# A nanobody against an ankyrin repeat protein

A lysine projected from one helix of the target, a bacterial ankyrin repeat domain-containing protein, and the starting nanobody met it with acidic side chains and a tyrosine ring. All structures and binding outcomes here were computed, not measured.

Target: MSKDLETAFHQEMLNVYHRAKKECRYNAIRFLEMVTDHGGLAAAKLLLASKHHPEGLTRLWEEGRLDISMEALLLKEPWCSLFSEEELRVARKRLDDLGYKGA

Starting nanobody: EVKLVESGGGLVQPGGSLRLSCAASGFTDGILEMGWYRQTPGKQRDLVADIYSNGSIDYGDSVKGRFTISRDNTKNTVYLQMNSLKPEDTAVYYCARLRELPGTSKLYWGQGTQVTVSS

The two are predicted to dock like this:
């Protein structure tokens, strides 16, 4: 069960990359490298451990597309069940700092 | 075997030109979608040029108007024509391609080719 959900999350993380590229003309190559090297779940946890707003999140904010961000994705059911309370708090705070009300 | 091989780097004077090639092998989809990136010591790789499967092209801001990406699908090769080169263009240039198959994904990088712009 957890393994199937983790596999599905990996595909959703690739979708984050593809949507940023197609819809915002933003080629988030470092994000993609993280996802392909570590798998989607581990990549998300590494990116949440960063103490700074990721460059990609700022770019999506500039495009008005925080809705397609990794942070917005992982806060939704069923993906949120893959993360600790602290990890979810980090994602929520990043979005709140940028004025995002969805998720 | 899947691999990407860059060539065409070298030493050139400011204002000069170089043409890089990235030859792809082991990919079976027939339509190249690849990007050129560059890296200077101590910095992350930056986008130089990206060509999509449908033929759309993106350039990094600092090279727009000076560099041209093109492809030849019959040779499985993507080119980067670099004109009006500046010292700040000095870097290792890499090509990269995402391969997605059912149940897996992988980002392939070439080994890189050095471009040095120096008087």
């Amino acid at each position: 069960m957890s393994k199937d959900l983790e596999t599905a999350f990996h595909q959703e993380m690739l979708n984050v990359y593809h949507r940023a590229k197609k819809e915002c003309r933003y080629n988030a190559i470092r994000f993609l490298e993280m996802v392909t090297d570590h798998g989607g779940l581990a990549a998300a946890k590494l990116l949440l451990a960063s103490k700074h707003h990721p460059e990609g999140l700022t770019r999506l904010w500039e495009e008005g597309r925080l809705d397609i961000s990794m942070e917005a994705l992982l806060l939704k059911e069923p993906w949120c069940s893959l993360f600790s309370e602290e990890e979810l708090r980090v994602a929520r705070k990043r979005l709140d700092d940028l004025g995002y009300k969805g998720a | 075997e899947v691999k990407l091989v860059e060539s065409g780097g070298g030493l050139v004077q400011p204002g000069g030109s170089l043409r890089l090639s990235c030859a792809a092998s082991g990919f079976t989809d027939g339509i190249l979608e690849m990007g050129w990136y560059r890296q200077t010591p101590g910095k992350q790789r930056d986008l130089v040029a990206d060509i999509y499967s449908n033929g759309s092209i993106d350039y990094g801001d600092s090279v727009k108007g000076r560099f041209t990406i093109s492809r030849d699908n019959t040779k499985n090769t993507v080119y980067l024509q670099m004109n009006s080169l500046k010292p700040e263009d000095t870097a290792v240039y890499y090509c990269a391609r995402l391969r997605e198959l059912p149940g897996t994904s992988k980002l392939y990088w070439g080994q890189g080719t050095q471009v040095t712009v120096s008087s």

Numbering runs sequentially along each chain rather than by an antibody scheme. That lysine, target Lys21, faced the binder's CDR1 and CDR2 loops. CDR3 lay across target His10, Leu14, His18 and Leu32, while the framework covered target Asn27, Ile29 and Arg30. Each round modified the running best, initially this starting design.

## Round 1

Binder Ser105, which hydrogen-bonded to target His10 and rested against Leu14, was changed to Val. The prediction placed the variant far below the running best. No reliable binding pose emerged, perhaps because valine lacks the hydroxyl that suited the histidine.

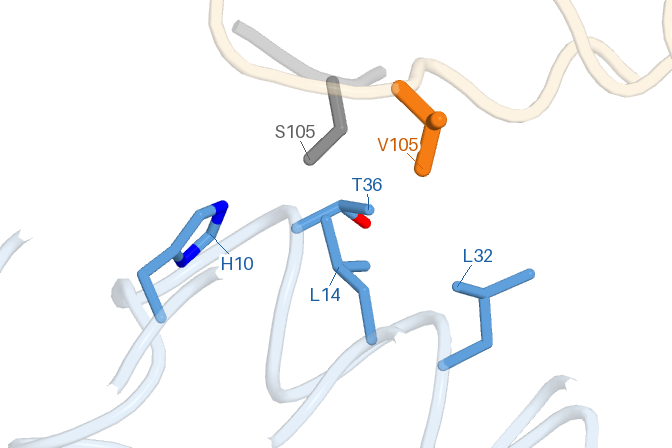
Ser105 to Val, with the old side chain gray, the new one orange, and target His10, Leu14, Leu32 and Thr36 blue. Here and below, any dashes link polar atoms that lie close in one sampled model; a bond that most other predictions lack is treated as absent in the text.

## Round 2

Binder Ser56, in CDR2 with no lasting target contact, became Asp. The predicted grip tightened, and this became the running best. Asp56 formed a salt bridge with target Arg25, and binder Asp58 settled against the same arginine. Extra negative charge probably suited this basic loop residue.

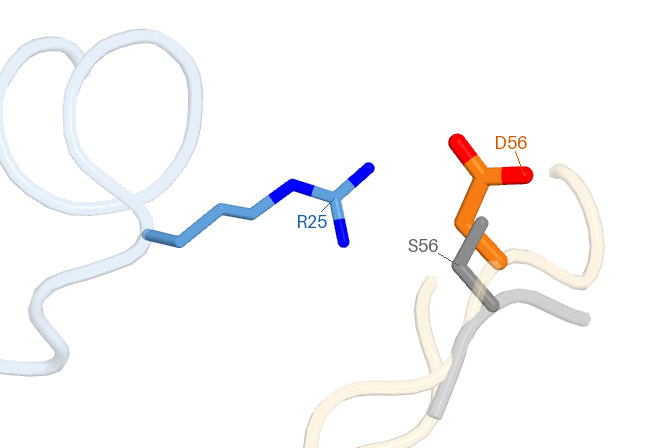
Ser56 to Asp, with target Arg25.

## Round 3

Binder Leu98, a CDR3 residue lying against target Leu32, was cut back to Gly. The variant was expected to bind far more weakly than the running best. It could not be placed with confidence, suggesting that leucine's hydrophobic fit helped seat the loop.

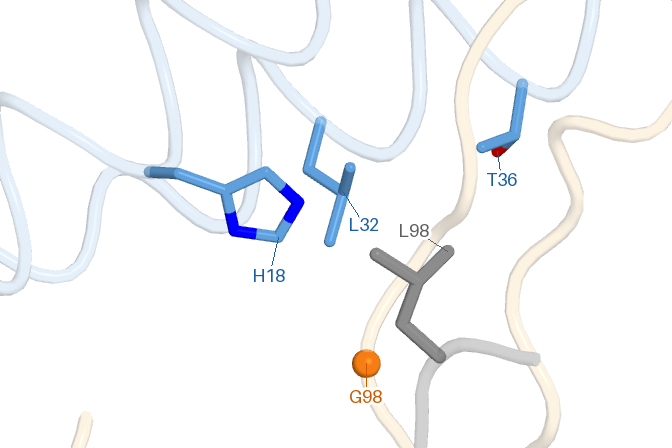
Leu98 to Gly, laid onto the earlier pose, with target His18, Leu32 and Thr36.

## Round 4

Binder Tyr52 to Gln came with Leu107 to Trp. The tyrosine had leaned on target Lys21 and hydrogen-bonded to its backbone; the leucine had touched target Ile29, Leu32, Glu33 and Thr36. The pair appeared severely detrimental to predicted binding. No convincing complex resulted. Either the lost ring at 52 or the added bulk at 107 could have been responsible.

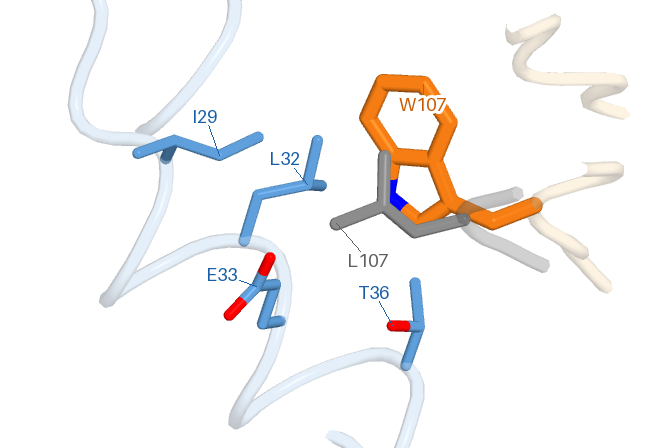
Leu107 to Trp, with target Ile29, Leu32, Glu33 and Thr36.

## Round 5

Binder Leu98, still against target Leu32, was changed to Asn. The calculation put it far below the running best, with no dependable pose. Asparagine is close to leucine in size but polar, so filling the space was apparently not enough.

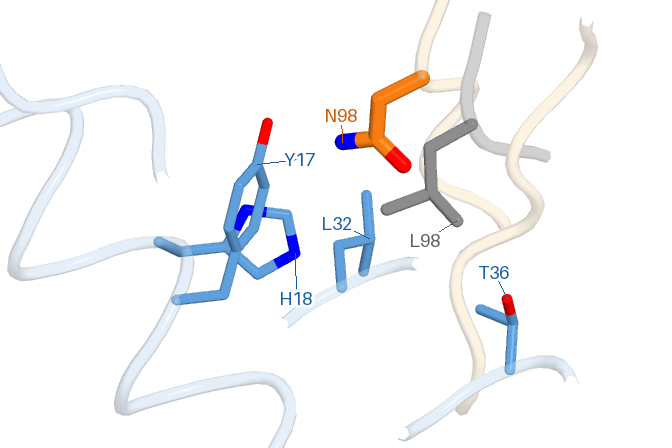
Leu98 to Asn, with target Tyr17, His18, Leu32 and Thr36.

## Round 6

The binder was altered by Thr28 to Ile and Gly103 to Arg, where neither original residue had steadily touched the target. Its modelled grip tightened, and both substitutions were carried forward. Ile28 made no stable contact, and Arg103 only grazed target Asp4 and Thr7. Elsewhere, binder Glu33 gained a hydrogen bond to target Tyr17 while other polar contacts lapsed. Attraction to Asp4 may have helped, but neither substitution was tested alone.

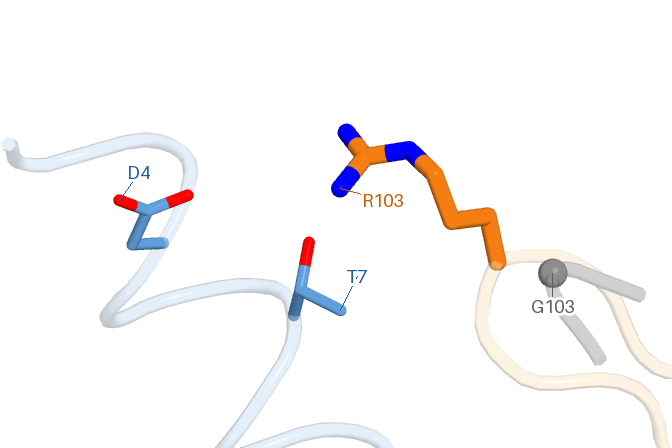
Gly103 to Arg, with target Asp4 and Thr7.

## Round 7

Binder Ser105, hydrogen-bonded to target His10, became Leu. Predicted binding was far weaker than for the running best. Leu105 reached target Leu14, but the pose shifted and binder Glu100 lost hold of target Leu14 and His18. Although binder Thr104 took over bonding to His10, a small polar residue at 105 seemed to fit better.

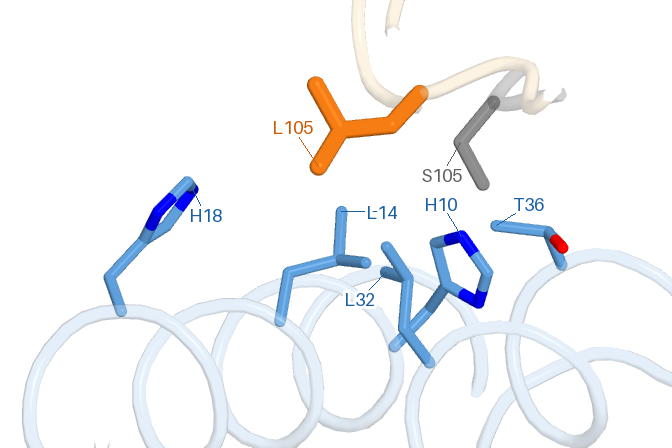
Ser105 to Leu, with target His10, Leu14 and His18.

## Round 8

Binder Glu100, which lay against target Leu14 and His18 and hydrogen-bonded to the latter, was changed to Gln. This appeared beneficial to predicted binding and was kept. Gln100 hydrogen-bonded to target Gln11, while binder Tyr37 and Tyr52 gained hydrogen bonds to target Tyr17 and Lys21, respectively. The neutral amide, both donor and acceptor, may have matched this helix better than a carboxylate.

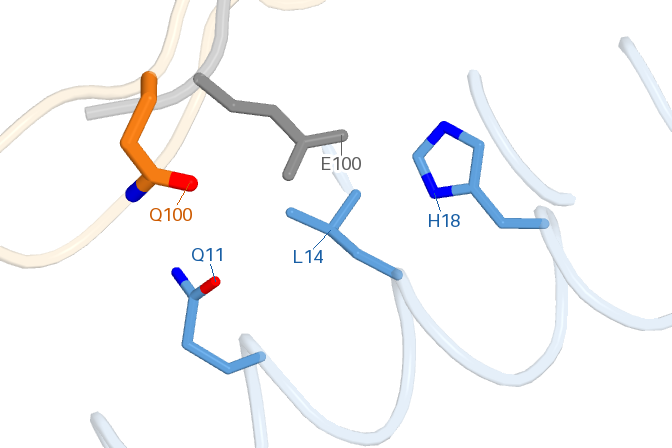
Glu100 to Gln, with target Gln11, Leu14 and His18.

## Round 9

Binder Arg103 to Phe was paired with Lys106 to Ser. By now the arginine lay along target Lys3 and Thr7, hydrogen-bonded to the Lys3 backbone and salt-bridged to Asp4; Lys106 merely brushed target Thr36. The prediction ranked the pair far below the running best. Phe103 and Ser106 only skimmed Thr7 and Thr36, respectively. Losing arginine's polar contacts was the likelier cause, though it was not isolated.

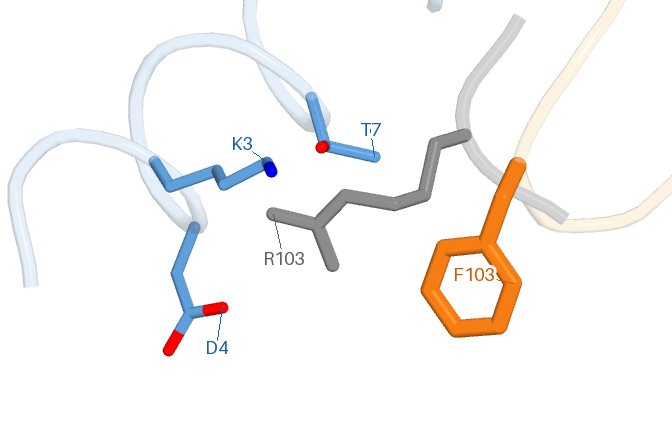
Arg103 to Phe, with target Lys3, Asp4 and Thr7.

## Round 10

Binder Asp50, salt-bridged to target Lys21, became Gly. The computed grip loosened. Gly50 had no persistent contact, and new hydrogen bonds elsewhere, to target Tyr17 and His18, apparently could not make up for the missing charge pair.

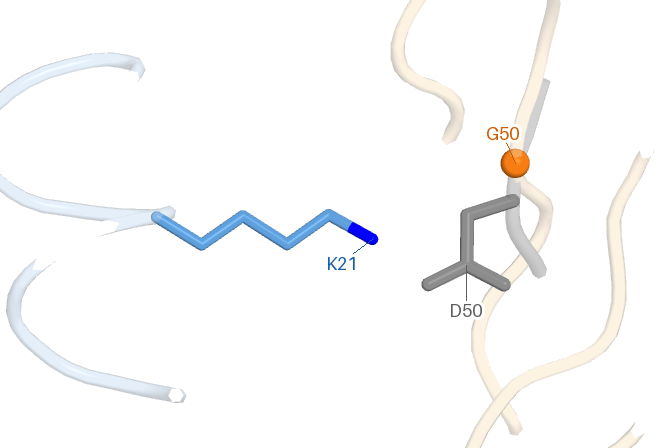
Asp50 to Gly, with target Lys21.

## Round 11

Binder Leu98 to Tyr accompanied Leu107 to Arg. Both leucines had touched target Leu32, with Leu107 also meeting target Glu33 and Thr36. The combination appeared highly detrimental to modelled binding. No trustworthy pose remained, plausibly because larger, more polar side chains disrupted this hydrophobic cluster.

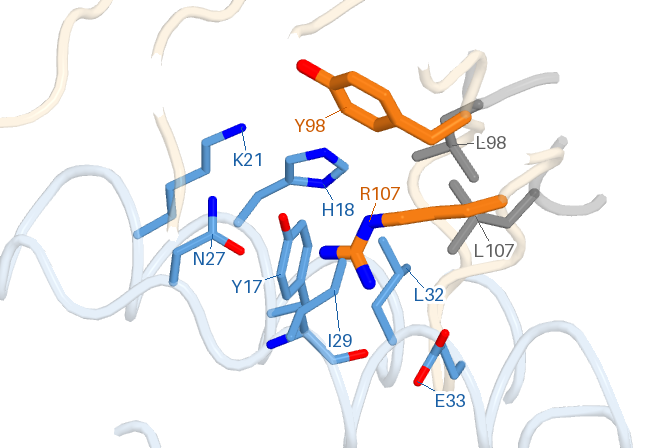
Leu98 to Tyr and Leu107 to Arg, laid onto the earlier pose, with target His18, Ile29, Leu32 and Glu33.

## Round 12

Binder Gln100, hydrogen-bonded to target Gln11, was changed to Val. The variant was expected to bind more weakly than the running best. Val100 rested on target Leu14, and the backbone of binder Leu101 picked up Gln11, but binder Arg103 lost its polar links to target Lys3 and Asp4. Glutamine may have helped align the rest of CDR3.

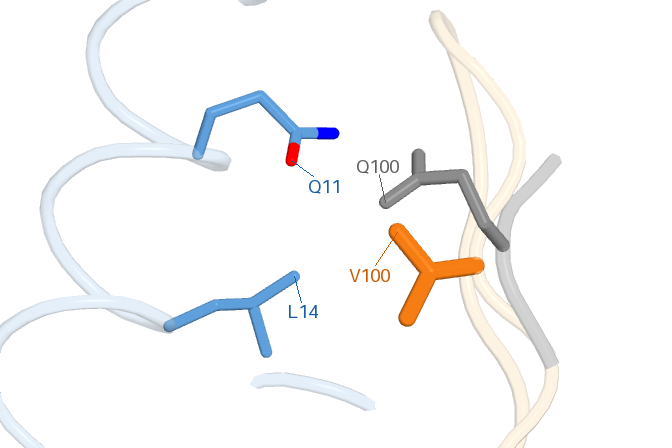
Gln100 to Val, with target Gln11 and Leu14.

## Round 13

Binder Glu33 to Ala came with Ser105 to Ala. The glutamate had hydrogen-bonded to target His18 and salt-bridged to Lys21; the serine had held target His10 through backbone and side chain. The calculation placed the pair far below the running best, and its pose was uncertain. Losing either polar group could have explained that.

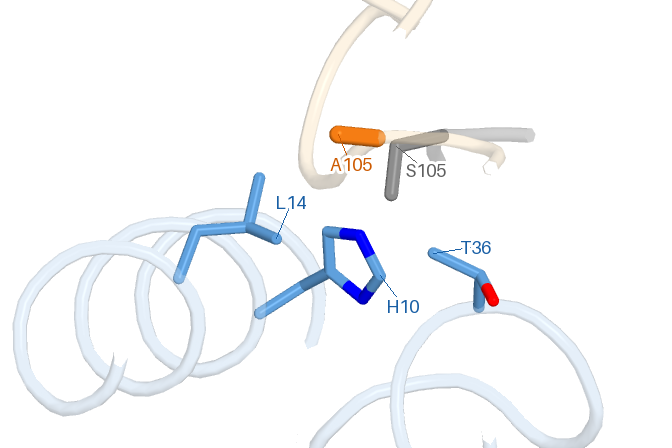
Ser105 to Ala, laid onto the earlier pose, with target His10, Leu14 and Thr36.

## Round 14

Binder Tyr52, which hydrogen-bonded to target Lys21 and leaned on Lys22, became Trp. The predicted grip loosened. Trp52 spread over target His18, Lys21 and Lys22, and binder Asp56 paired with Lys22, but binder Asp58 lost its salt bridge to target Arg25. Broader packing seemingly did not repay the loss of that bridge and the tyrosine hydroxyl.

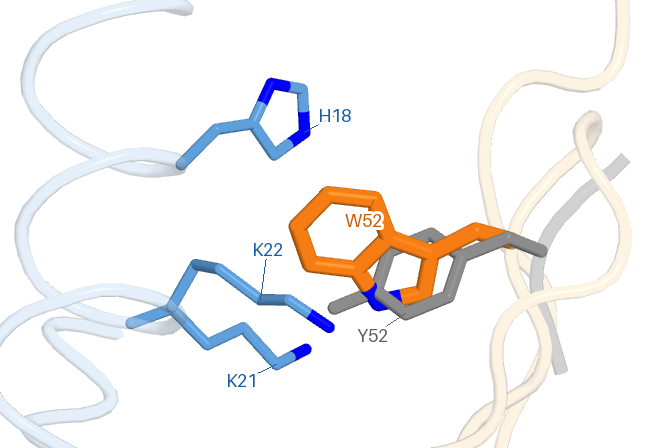
Tyr52 to Trp, with target His18, Lys21 and Lys22.

## Round 15

Binder Asp58, salt-bridged to target Arg25, was changed to Phe. Predicted binding was on par with the running best, which was retained. Phe58 lay against target Lys21 and Lys22, so packing on the lysines may have offset the lost charge pair.

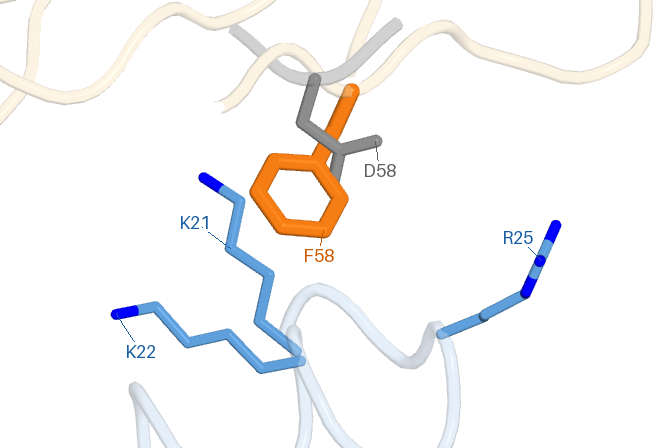
Asp58 to Phe, with target Lys21, Lys22 and Arg25.

## Round 16

Binder Leu98, the neighbour of target Leu32, was changed to Tyr alone. This appeared strongly detrimental to computed binding. Tyr98 kept Leu32 and reached target His18, but hydrogen bonds broke between binder Glu33 and His18, and between binder Tyr37 and target Tyr17. The ring probably crowded its surroundings.

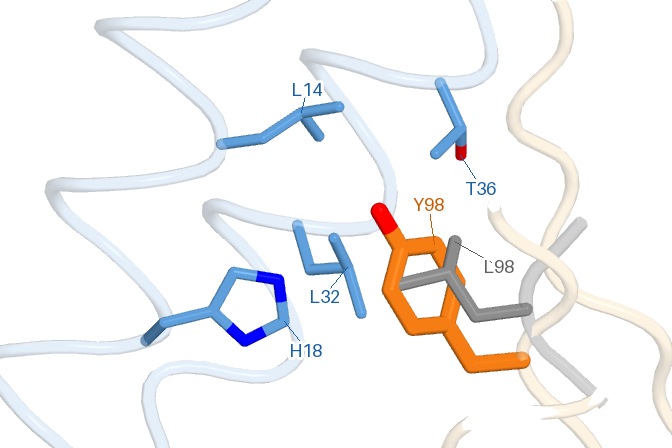
Leu98 to Tyr, with target Leu14, His18, Leu32 and Thr36.

## What the predictions favored

The best of the series was the round 8 design, carrying Thr28 to Ile, Ser56 to Asp, Glu100 to Gln and Gly103 to Arg. It had a confidently modelled interface and was predicted to bind far better than the start.

Final nanobody: EVKLVESGGGLVQPGGSLRLSCAASGFIDGILEMGWYRQTPGKQRDLVADIYSNGDIDYGDSVKGRFTISRDNTKNTVYLQMNSLKPEDTAVYYCARLRQLPRTSKLYWGQGTQVTVSS

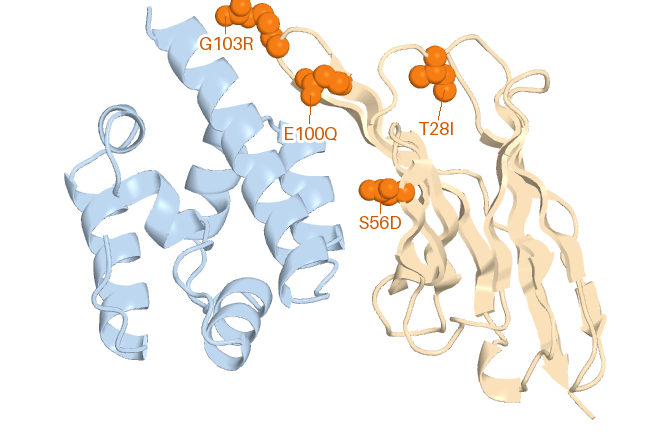
The final complex, with the target pale blue, the binder pale orange and side chains that differ from the start as orange spheres.

The predictions favored a hydrophobic core, with binder Leu98 and Leu107 against target Leu32, and framework Tyr37 and Trp109 against target Ile29. Beside it, they favored a small hydroxyl at binder 105 for target His10, an amide at 100 for target Gln11, and probably a positive charge at 103 for target Asp4.

Target Lys21 was best served by binder Glu33, Asp50 and Tyr52. Target Arg25 drew acidic partners, finally binder Asp58 and Asp61 rather than Asp56, though position 58 also tolerated Phe.

On the binder, the predictions argued against glycine, a polar amide or an aromatic ring at 98, hydrophobic replacements at 100 or 105, a larger ring at 52, and removing the acid at 50. Preferences at binder 33, 103 and 107 were less certain, since those positions changed only alongside others.